Side-chain changes in a nanobody designed against rotavirus C non-structural protein 3

The target is the DRBM domain of non-structural protein 3 from Rotavirus C.

Target sequence: PDPLIRLNDCKTKYGIDIICRFYIVLDNDGSIIHMCYMRTGSAEAVAKGRSKKEAKRIAAKDILDQIGL

Starting nanobody, numbered sequentially rather than by an antibody scheme: DVQLVESGGGLVQPGGSLRLSCAASGFTSSLKNMGWFRQAPGKEREFIGAIWLKIGAIYYAVSEKGRFTISRDNSKNTLYLQMNSLRPEDTAVYYCAAARTFSPNPEDPDQYDYWGQGTLVTVSS

The predicted pose of the binder on its target:
Amino acid sequence: PDPLIRLNDCKTKYGIDIICRFYIVLDNDGSIIHMCYMRTGSAEAVAKGRSKKEAKRIAAKDILDQIGL
Amino acid sequence: DVQLVESGGGLVQPGGSLRLSCAASGFTSSLKNMGWFRQAPGKEREFIGAIWLKIGAIYYAVSEKGRFTISRDNSKNTLYLQMNSLRPEDTAVYYCAAARTFSPNPEDPDQYDYWGQGTLVTVSS
């Protein structure tokens, strides 16, 4: 189950508001990577990935774990 | 509570290099973001760059041209700013800042909860 699909289903079903922002950042090894900031209510997450989608997927999983879904 | 102490400032000739340190102490487990700012005489505080501590991702000001590098030593709760090819216009007080939130707008000084006293860097021949 893709966290992006799960989160989108929750957004549609429960009408929750998801704030998402993206950055181009540097990783520890100096490589350029994507970062996603995500928040809903008091839950927030940051994640990095090789693409915006990968970063968003990781952040979404973190959010889902925090809100218990 | 959290305390931030900057060090490593001083007088340097144009073209020189300095490494600034910011030691964090106290309840540092609450920190999620740290950053560097500077303020030249008569100017507004200027964002240099920030790190999201959980993931180690570093974001630099758009105006930054690659002369400055942010790094950290997690075992010592220390943030570094390596400054190379220094110019007289880099003369400023350099501040370390830290936040208990992930700081969705890391350029905004209002997103930071703790500030050091600053360390003076003077670039002059």
């Amino acid at each position: 189950p893709d966290p992006l699909i799960r989160l989108n289903d929750c957004k549609t079903k429960y009408g929750i508001d998801i704030i998402c922002r993206f950055y181009i950042v540097l990783d520890n090894d100096g490589s350029i990577i994507h970062m996603c900031y995500m928040r809903t209510g008091s839950a927030e997450a940051v994640a990095k990935g090789r693409s915006k989608k990968e970063a968003k997927r990781i952040a979404a999983k973190d959010i889902l774990d925090q809100i218990g879904l | 509570d959290v305390q931030l102490v900057e060090s490593g400032g001083g007088l340097v000739q144009p073209g020189g290099s300095l490494r600034l340190s910011c030691a964090a102490s106290g309840f540092t487990s609450s920190l999620k973001n740290m950053g560097w700012f500077r303020q030249a005489p008569g100017k507004e505080r200027e964002f240099i760059g920030a790190i999201w501590l959980k993931i180690g991702a570093i974001y630099y000001a758009v105006s930054e041209k690659g002369r400055f590098t942010i790094s950290r030593d997690n075992s010592k709760n220390t943030l570094y700013l390596q400054m190379n090819s220094l110019r007289p216009e880099d003369t400023a007080v350099y501040y370390c800042a830290a936040a208990r939130t992930f700081s969705p707008n890391p350029e905004d000084p209002d997103q930071y909860d703790y500030w050091g006293q600053g360390t003076l860097v003077t670039v002059s021949s």

All structures and binding outcomes described here are predicted by computation, and none comes from an experiment.

The first candidate changes binder alanine 57 to methionine, in CDR2, and ranks far lower than the starting design. Ala57 rests against target Val25, whereas the methionine variant cannot be placed reliably on the target. A likely reason is that a site suited to a methyl group has no room for a long side chain. The starting design remains the current lead.

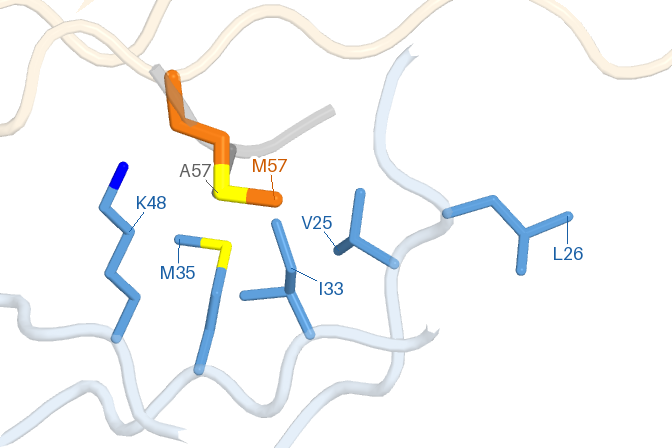
Alanine 57 to methionine, with the old side chain in gray, the new one in orange and target Val25, Leu26, Ile33, Met35 and Lys48 in blue. These views use one predicted model apiece and draw its polar contacts as dashes; the text goes by what most predictions agree on, which may be fewer bonds.

Changing glycine 56 to serine in CDR2 and phenylalanine 102 to histidine in CDR3 gives a candidate that is superior by the score. Either residue at 56 only grazes target Leu26, Asp27 and Asn28. His102, like the phenylalanine, lies against target Tyr37, Glu44, Ala45 and Val46, with a backbone hydrogen bond to Glu44. Elsewhere, binder Ile55 gains contact with target Met35. A smaller, polar ring may suit the neighborhood of Glu44, but neither change can be credited alone. Both enter the current lead.

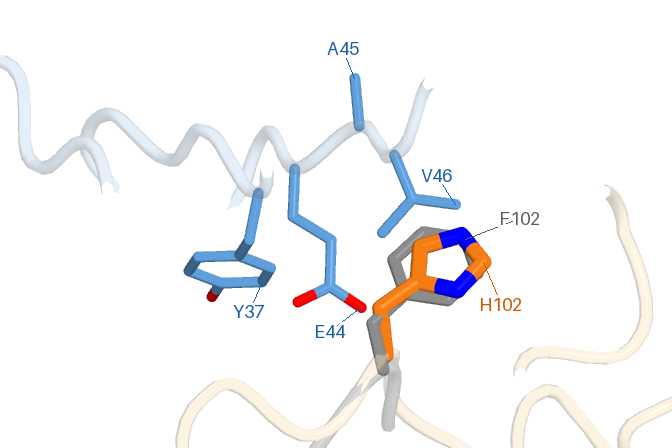
Phenylalanine 102 to histidine, beside target Tyr37, Glu44, Ala45 and Val46.

The next candidate, isoleucine 55 to glutamine in CDR2, is far inferior by the score. Ile55 nestles among target Met35, Val46, Ala47 and Lys48. Glutamine keeps the backbone hydrogen bond to Lys48 but packs only against Met35, which suggests that a polar amide fits this largely nonpolar patch poorly. The salt bridge from binder Lys54 to target Asp62 also disappears, as does the contact of His102 with target Ala45. A new backbone hydrogen bond between binder Pro104 and target Arg21 does not compensate, and Ile55 stays.

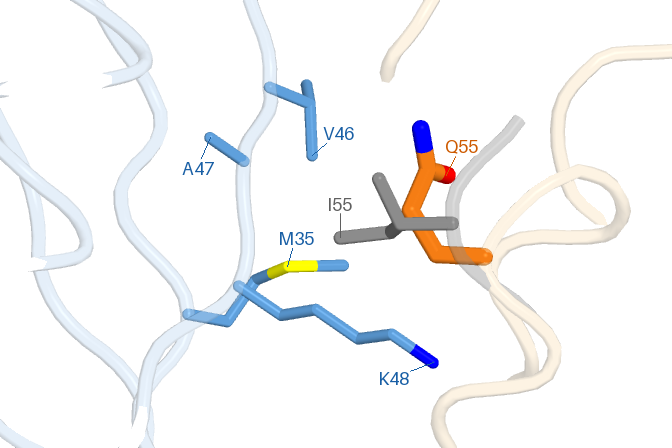
Isoleucine 55 to glutamine, with target Met35, Val46, Ala47 and Lys48.

With tyrosine 59 to isoleucine in CDR2 and histidine 102 to tryptophan, the design ranks far lower than the current lead. Tyr59 normally leans on target Tyr23, and His102 occupies the site formed by target Tyr37 and Glu44 to Val46. The variant yields no dependable model of the complex. Tryptophan may be too bulky, or isoleucine may replace the tyrosine ring poorly. Neither change is kept.

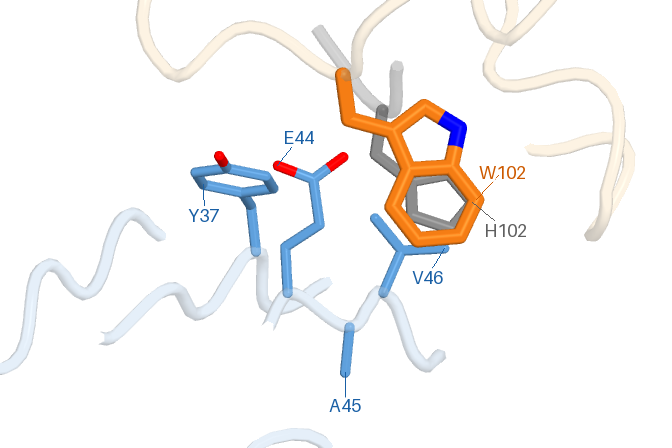
Histidine 102 to tryptophan, shown with target Tyr37, Glu44, Ala45 and Val46.

A pair of CDR3 changes, threonine 101 to serine and proline 104 to arginine, ranks higher. Residue 101 makes only glancing contact with target Glu44 in both forms. Arg104 preserves the proline's backbone hydrogen bond to target Tyr23 and its packing against Tyr37, and also reaches target Ile19. That longer reach may help, although the effect of the serine is not separated from it. This candidate becomes the current lead.

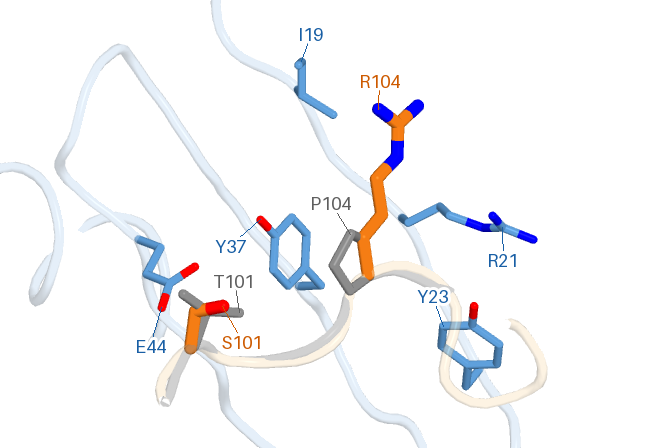
Proline 104 to arginine and threonine 101 to serine, with target Ile19, Arg21, Tyr23, Tyr37 and Glu44.

Combining arginine 104 to isoleucine with proline 106 to serine makes the design far inferior by the score. In the current lead, Arg104 touches target Ile19 and Tyr37, while Pro106 sits against target Tyr23. The variant's placement is too uncertain for new contacts to be assigned. Removing the proline could cost both packing and CDR3 rigidity, and a branched residue at 104 could add strain. Both changes are dropped.

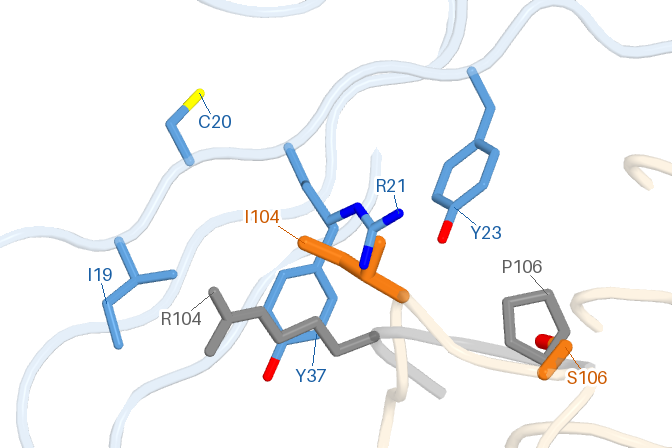
Arginine 104 to isoleucine and proline 106 to serine, overlaid on the earlier design's pose near target Ile19, Arg21, Tyr23 and Tyr37.

The candidate carrying tyrosine 59 to tryptophan and histidine 102 to arginine ranks far lower. It replaces the ring that meets target Tyr23 and the ring that meets target Tyr37 and Glu44 to Val46, and no trustworthy binding arrangement emerges. Both new side chains are larger, so crowding is plausible at either site. Any attraction between the arginine and Glu44 appears insufficient, and the current lead stands.

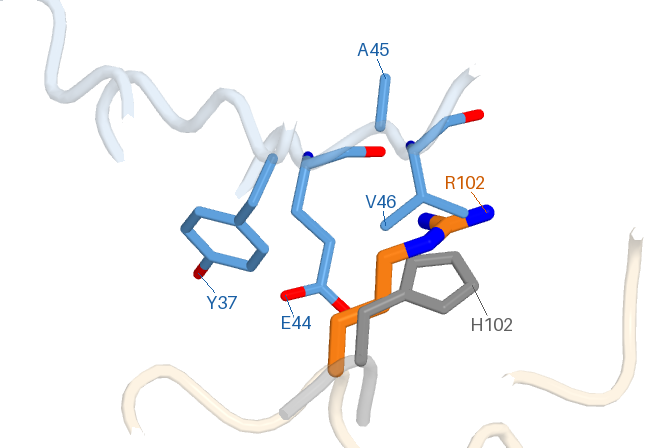
Histidine 102 to arginine, superimposed on the earlier design's pose with target Tyr37, Glu44, Ala45 and Val46.

Changing isoleucine 58 to methionine in CDR2 and arginine 104 to aspartate leaves the rank about the same. Residue 58 hydrogen-bonds to target Leu26 from backbone to backbone, a link that survives the new side chain. Asp104 loses contact with target Ile19 but retains the Tyr37 packing and the backbone bond to Tyr23. A positive charge at 104 therefore seems dispensable, unless the two changes offset each other. Neither is carried forward.

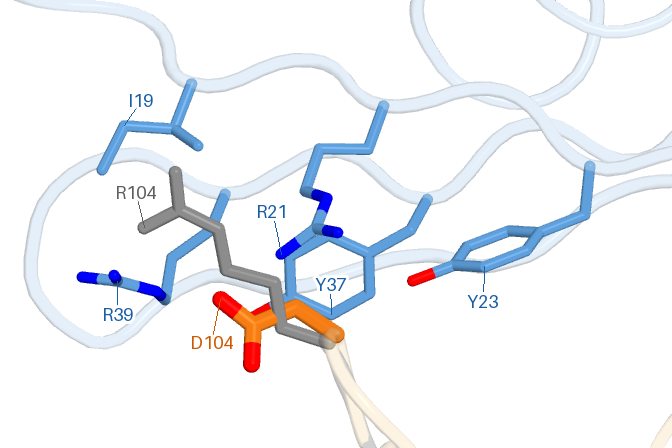
Arginine 104 to aspartate, among target Ile19, Arg21, Tyr23, Tyr37 and Arg39.

On its own, arginine 104 to glutamate is superior by the score. Glu104 gives up target Ile19, keeps the contacts with Tyr23 and Tyr37, packs against target Arg21 and forms salt bridges with Arg21 and Arg39. An acid complements this basic patch. Since aspartate makes no such bridges, the extra methylene of glutamate probably brings the charge within reach. Glu104 joins the current lead.

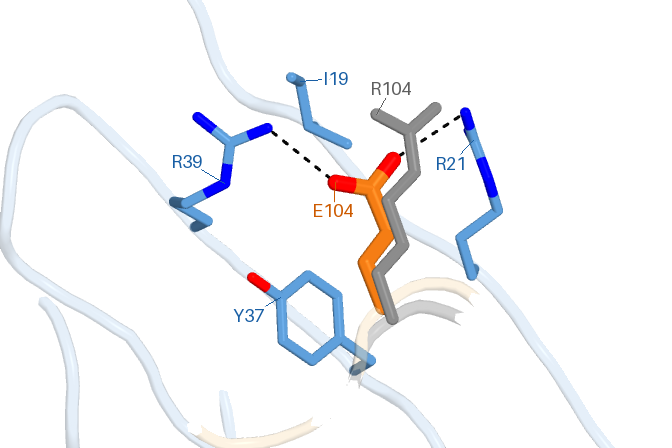
Arginine 104 to glutamate, with target Ile19, Arg21, Tyr37 and Arg39.

A candidate with tryptophan 52 to tyrosine in CDR2 and glutamate 104 to valine ranks lower. Trp52 spans target Tyr23, Met35 and Val46, and the smaller tyrosine no longer reaches Tyr23. Val104 holds on to target Tyr37 and the backbone bond to Tyr23 but loses the Arg21 packing and the salt bridges. Binder Lys54 also parts from target Val46, and binder Pro106 from Tyr23. Either change could account for the decline, and both are discarded.

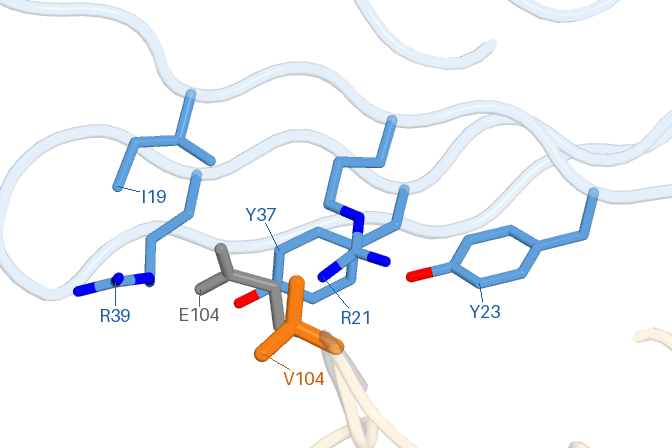
Glutamate 104 to valine, near target Ile19, Arg21, Tyr23, Tyr37 and Arg39.

Changing serine 56 to glycine and histidine 102 to phenylalanine, which restores the starting residues, is inferior by the score. Both positions touch the same target residues as before, and the only contact lost is between binder Lys54 and target Val46. The result agrees with the earlier preference for Ser56 with His102, but the contacts do little to explain it or to show which residue matters. The current lead keeps both.

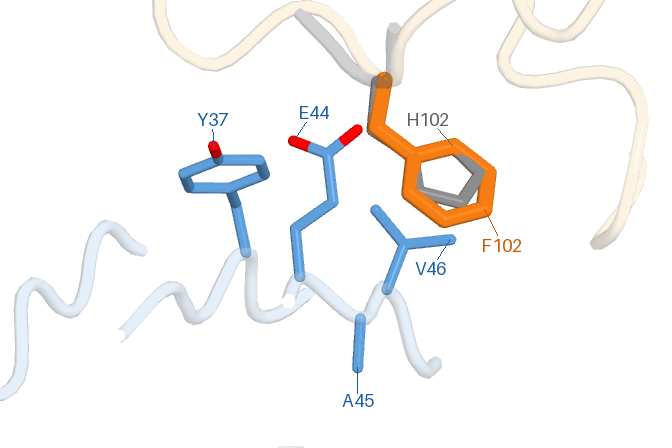
Histidine 102 to phenylalanine, beside target Tyr37, Glu44, Ala45 and Val46.

The single change of tyrosine 59 to arginine ranks about level with the current lead. Arginine lies against target Tyr23, as the tyrosine does, and adds a hydrogen bond to the backbone of target Ile24. Its long chain and flat guanidinium group can apparently stand in for the ring. The added bond brings no clear advantage, perhaps because it displaces bonds to water, and Tyr59 is retained.

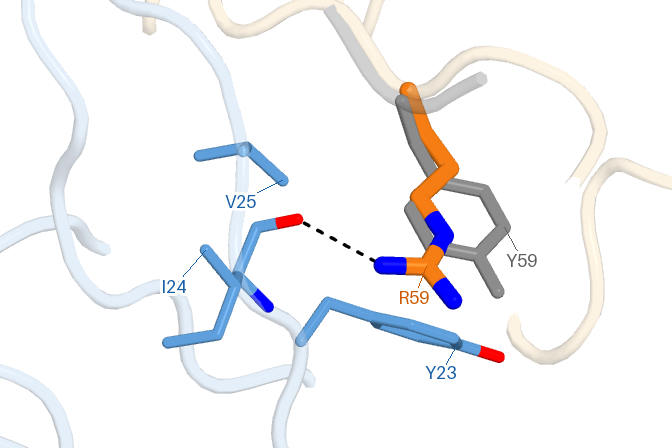
Tyrosine 59 to arginine, with target Tyr23, Ile24 and Val25.

With glutamate 104 to glutamine, the design ranks lower. Glutamine has nearly the same shape and preserves the packing against target Arg21 and Tyr37 and the backbone bond to Tyr23. Being neutral, it forms no salt bridge with target Arg21 or Arg39. This close comparison suggests that the negative charge itself contributes to predicted binding. Glu104 remains in place.

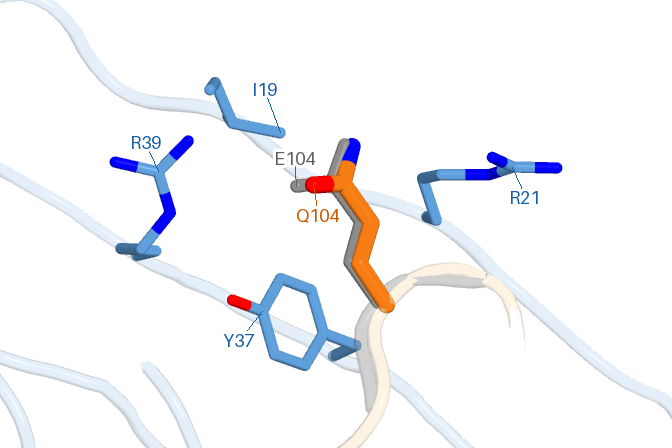
Glutamate 104 to glutamine, shown with target Ile19, Arg21, Tyr37 and Arg39.

Pairing isoleucine 55 to leucine with asparagine 105 to glycine gives a candidate that is far inferior by the score. Leu55 meets the same target residues as isoleucine and keeps the backbone bond to Lys48. In CDR3, Asn105 brushes target Arg21 and Tyr23, and glycine brushes only Tyr23. Elsewhere, binder Trp52 and Lys54 lose target Val46, and His102 loses target Ala45. Different branching at 55 might displace its neighbors, or glycine might loosen the loop, but the local contacts do not explain so large a drop. Neither change is adopted.

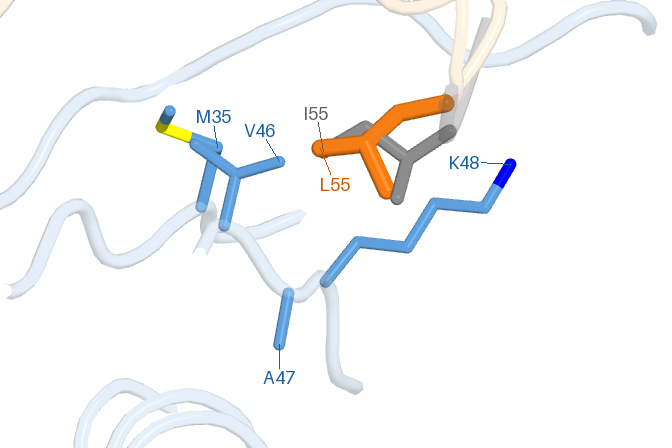
Isoleucine 55 to leucine, among target Met35, Val46, Ala47 and Lys48.

The CDR3 changes serine 103 to leucine and glutamate 104 to arginine together rank lower. Residue 103 stays at the fringe of target Tyr37 despite its added bulk. Arg104 still packs against target Arg21 and Tyr37 and bonds to Tyr23 through the backbone, but the salt bridges are gone and its positive charge sits close to target Arg39. Binder Lys54 also loses target Val46, and Ile55 loses target Met35. The charge reversal is the likelier cause, though it is not isolated here, and the current lead is unchanged.

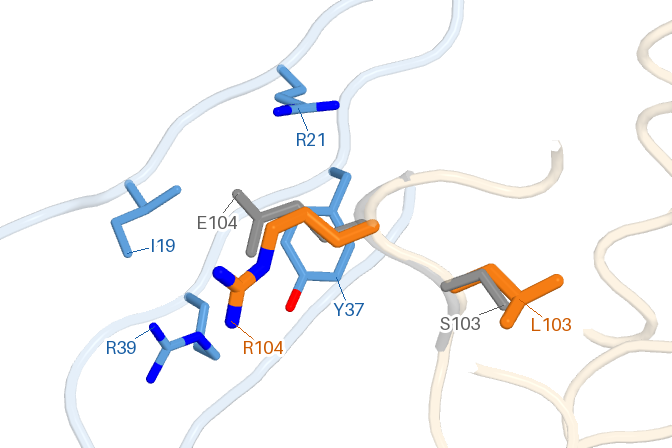
Glutamate 104 to arginine and serine 103 to leucine, with target Ile19, Arg21, Tyr37 and Arg39.

Changing serine 101 to phenylalanine produces a candidate roughly equivalent by the score. The serine scarcely reaches target Glu44, whereas the phenyl ring packs against it. A nonpolar ring probably gains little from covering a charged residue, so closer contact need not mean stronger predicted binding. Ser101 is kept.

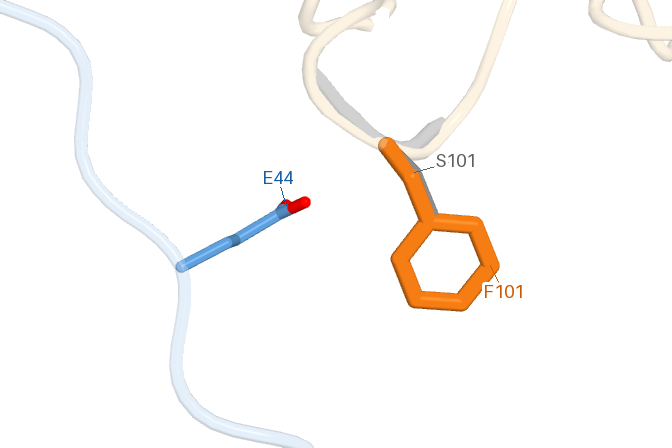
Serine 101 to phenylalanine, next to target Glu44.

The best design overall is the current lead, which carries glycine 56 to serine, threonine 101 to serine, phenylalanine 102 to histidine and proline 104 to glutamate. It ranks far higher than the starting nanobody, and its interface is predicted with confidence.

Final sequence: DVQLVESGGGLVQPGGSLRLSCAASGFTSSLKNMGWFRQAPGKEREFIGAIWLKISAIYYAVSEKGRFTISRDNSKNTLYLQMNSLRPEDTAVYYCAAARSHSENPEDPDQYDYWGQGTLVTVSS

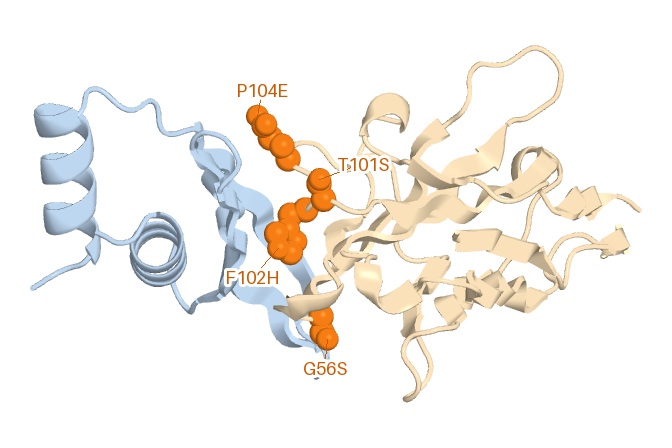
The whole final complex, with the target in pale blue, the binder in pale orange and the side chains that differ from the start as orange spheres.

Against this target, the predictions favor a binder that covers the exposed strands with close-fitting side chains and complements the nearby charges. In CDR2, the favored design has a broad aromatic Trp52 across target Tyr23, Met35 and Val46, a nonpolar Ile55 in the patch around Met35 and Val46 to Lys48, and a small Ala57 against Val25. Binder Lys54 pairs with target Asp62, while the backbone of residue 58 and the framework residue Tyr60 engage target Leu26. Position 59 accepts tyrosine or arginine against target Tyr23.

In CDR3, the clearest predicted preference is for glutamate at 104, an acid long enough to reach target Arg21 and Arg39 while lying against Tyr37. A compact histidine at 102 is favored in combination with Ser56, Pro106 supplies packing against target Tyr23, and added bulk at 101 brings no clear gain. The predictions argue against a long side chain at 57, a polar one at 55, and neutralizing or reversing the charge at 104. Larger residues at 102, leucine at 55, glycine at 105 and serine at 106 also warrant caution, although each ranks far lower only as part of a paired change.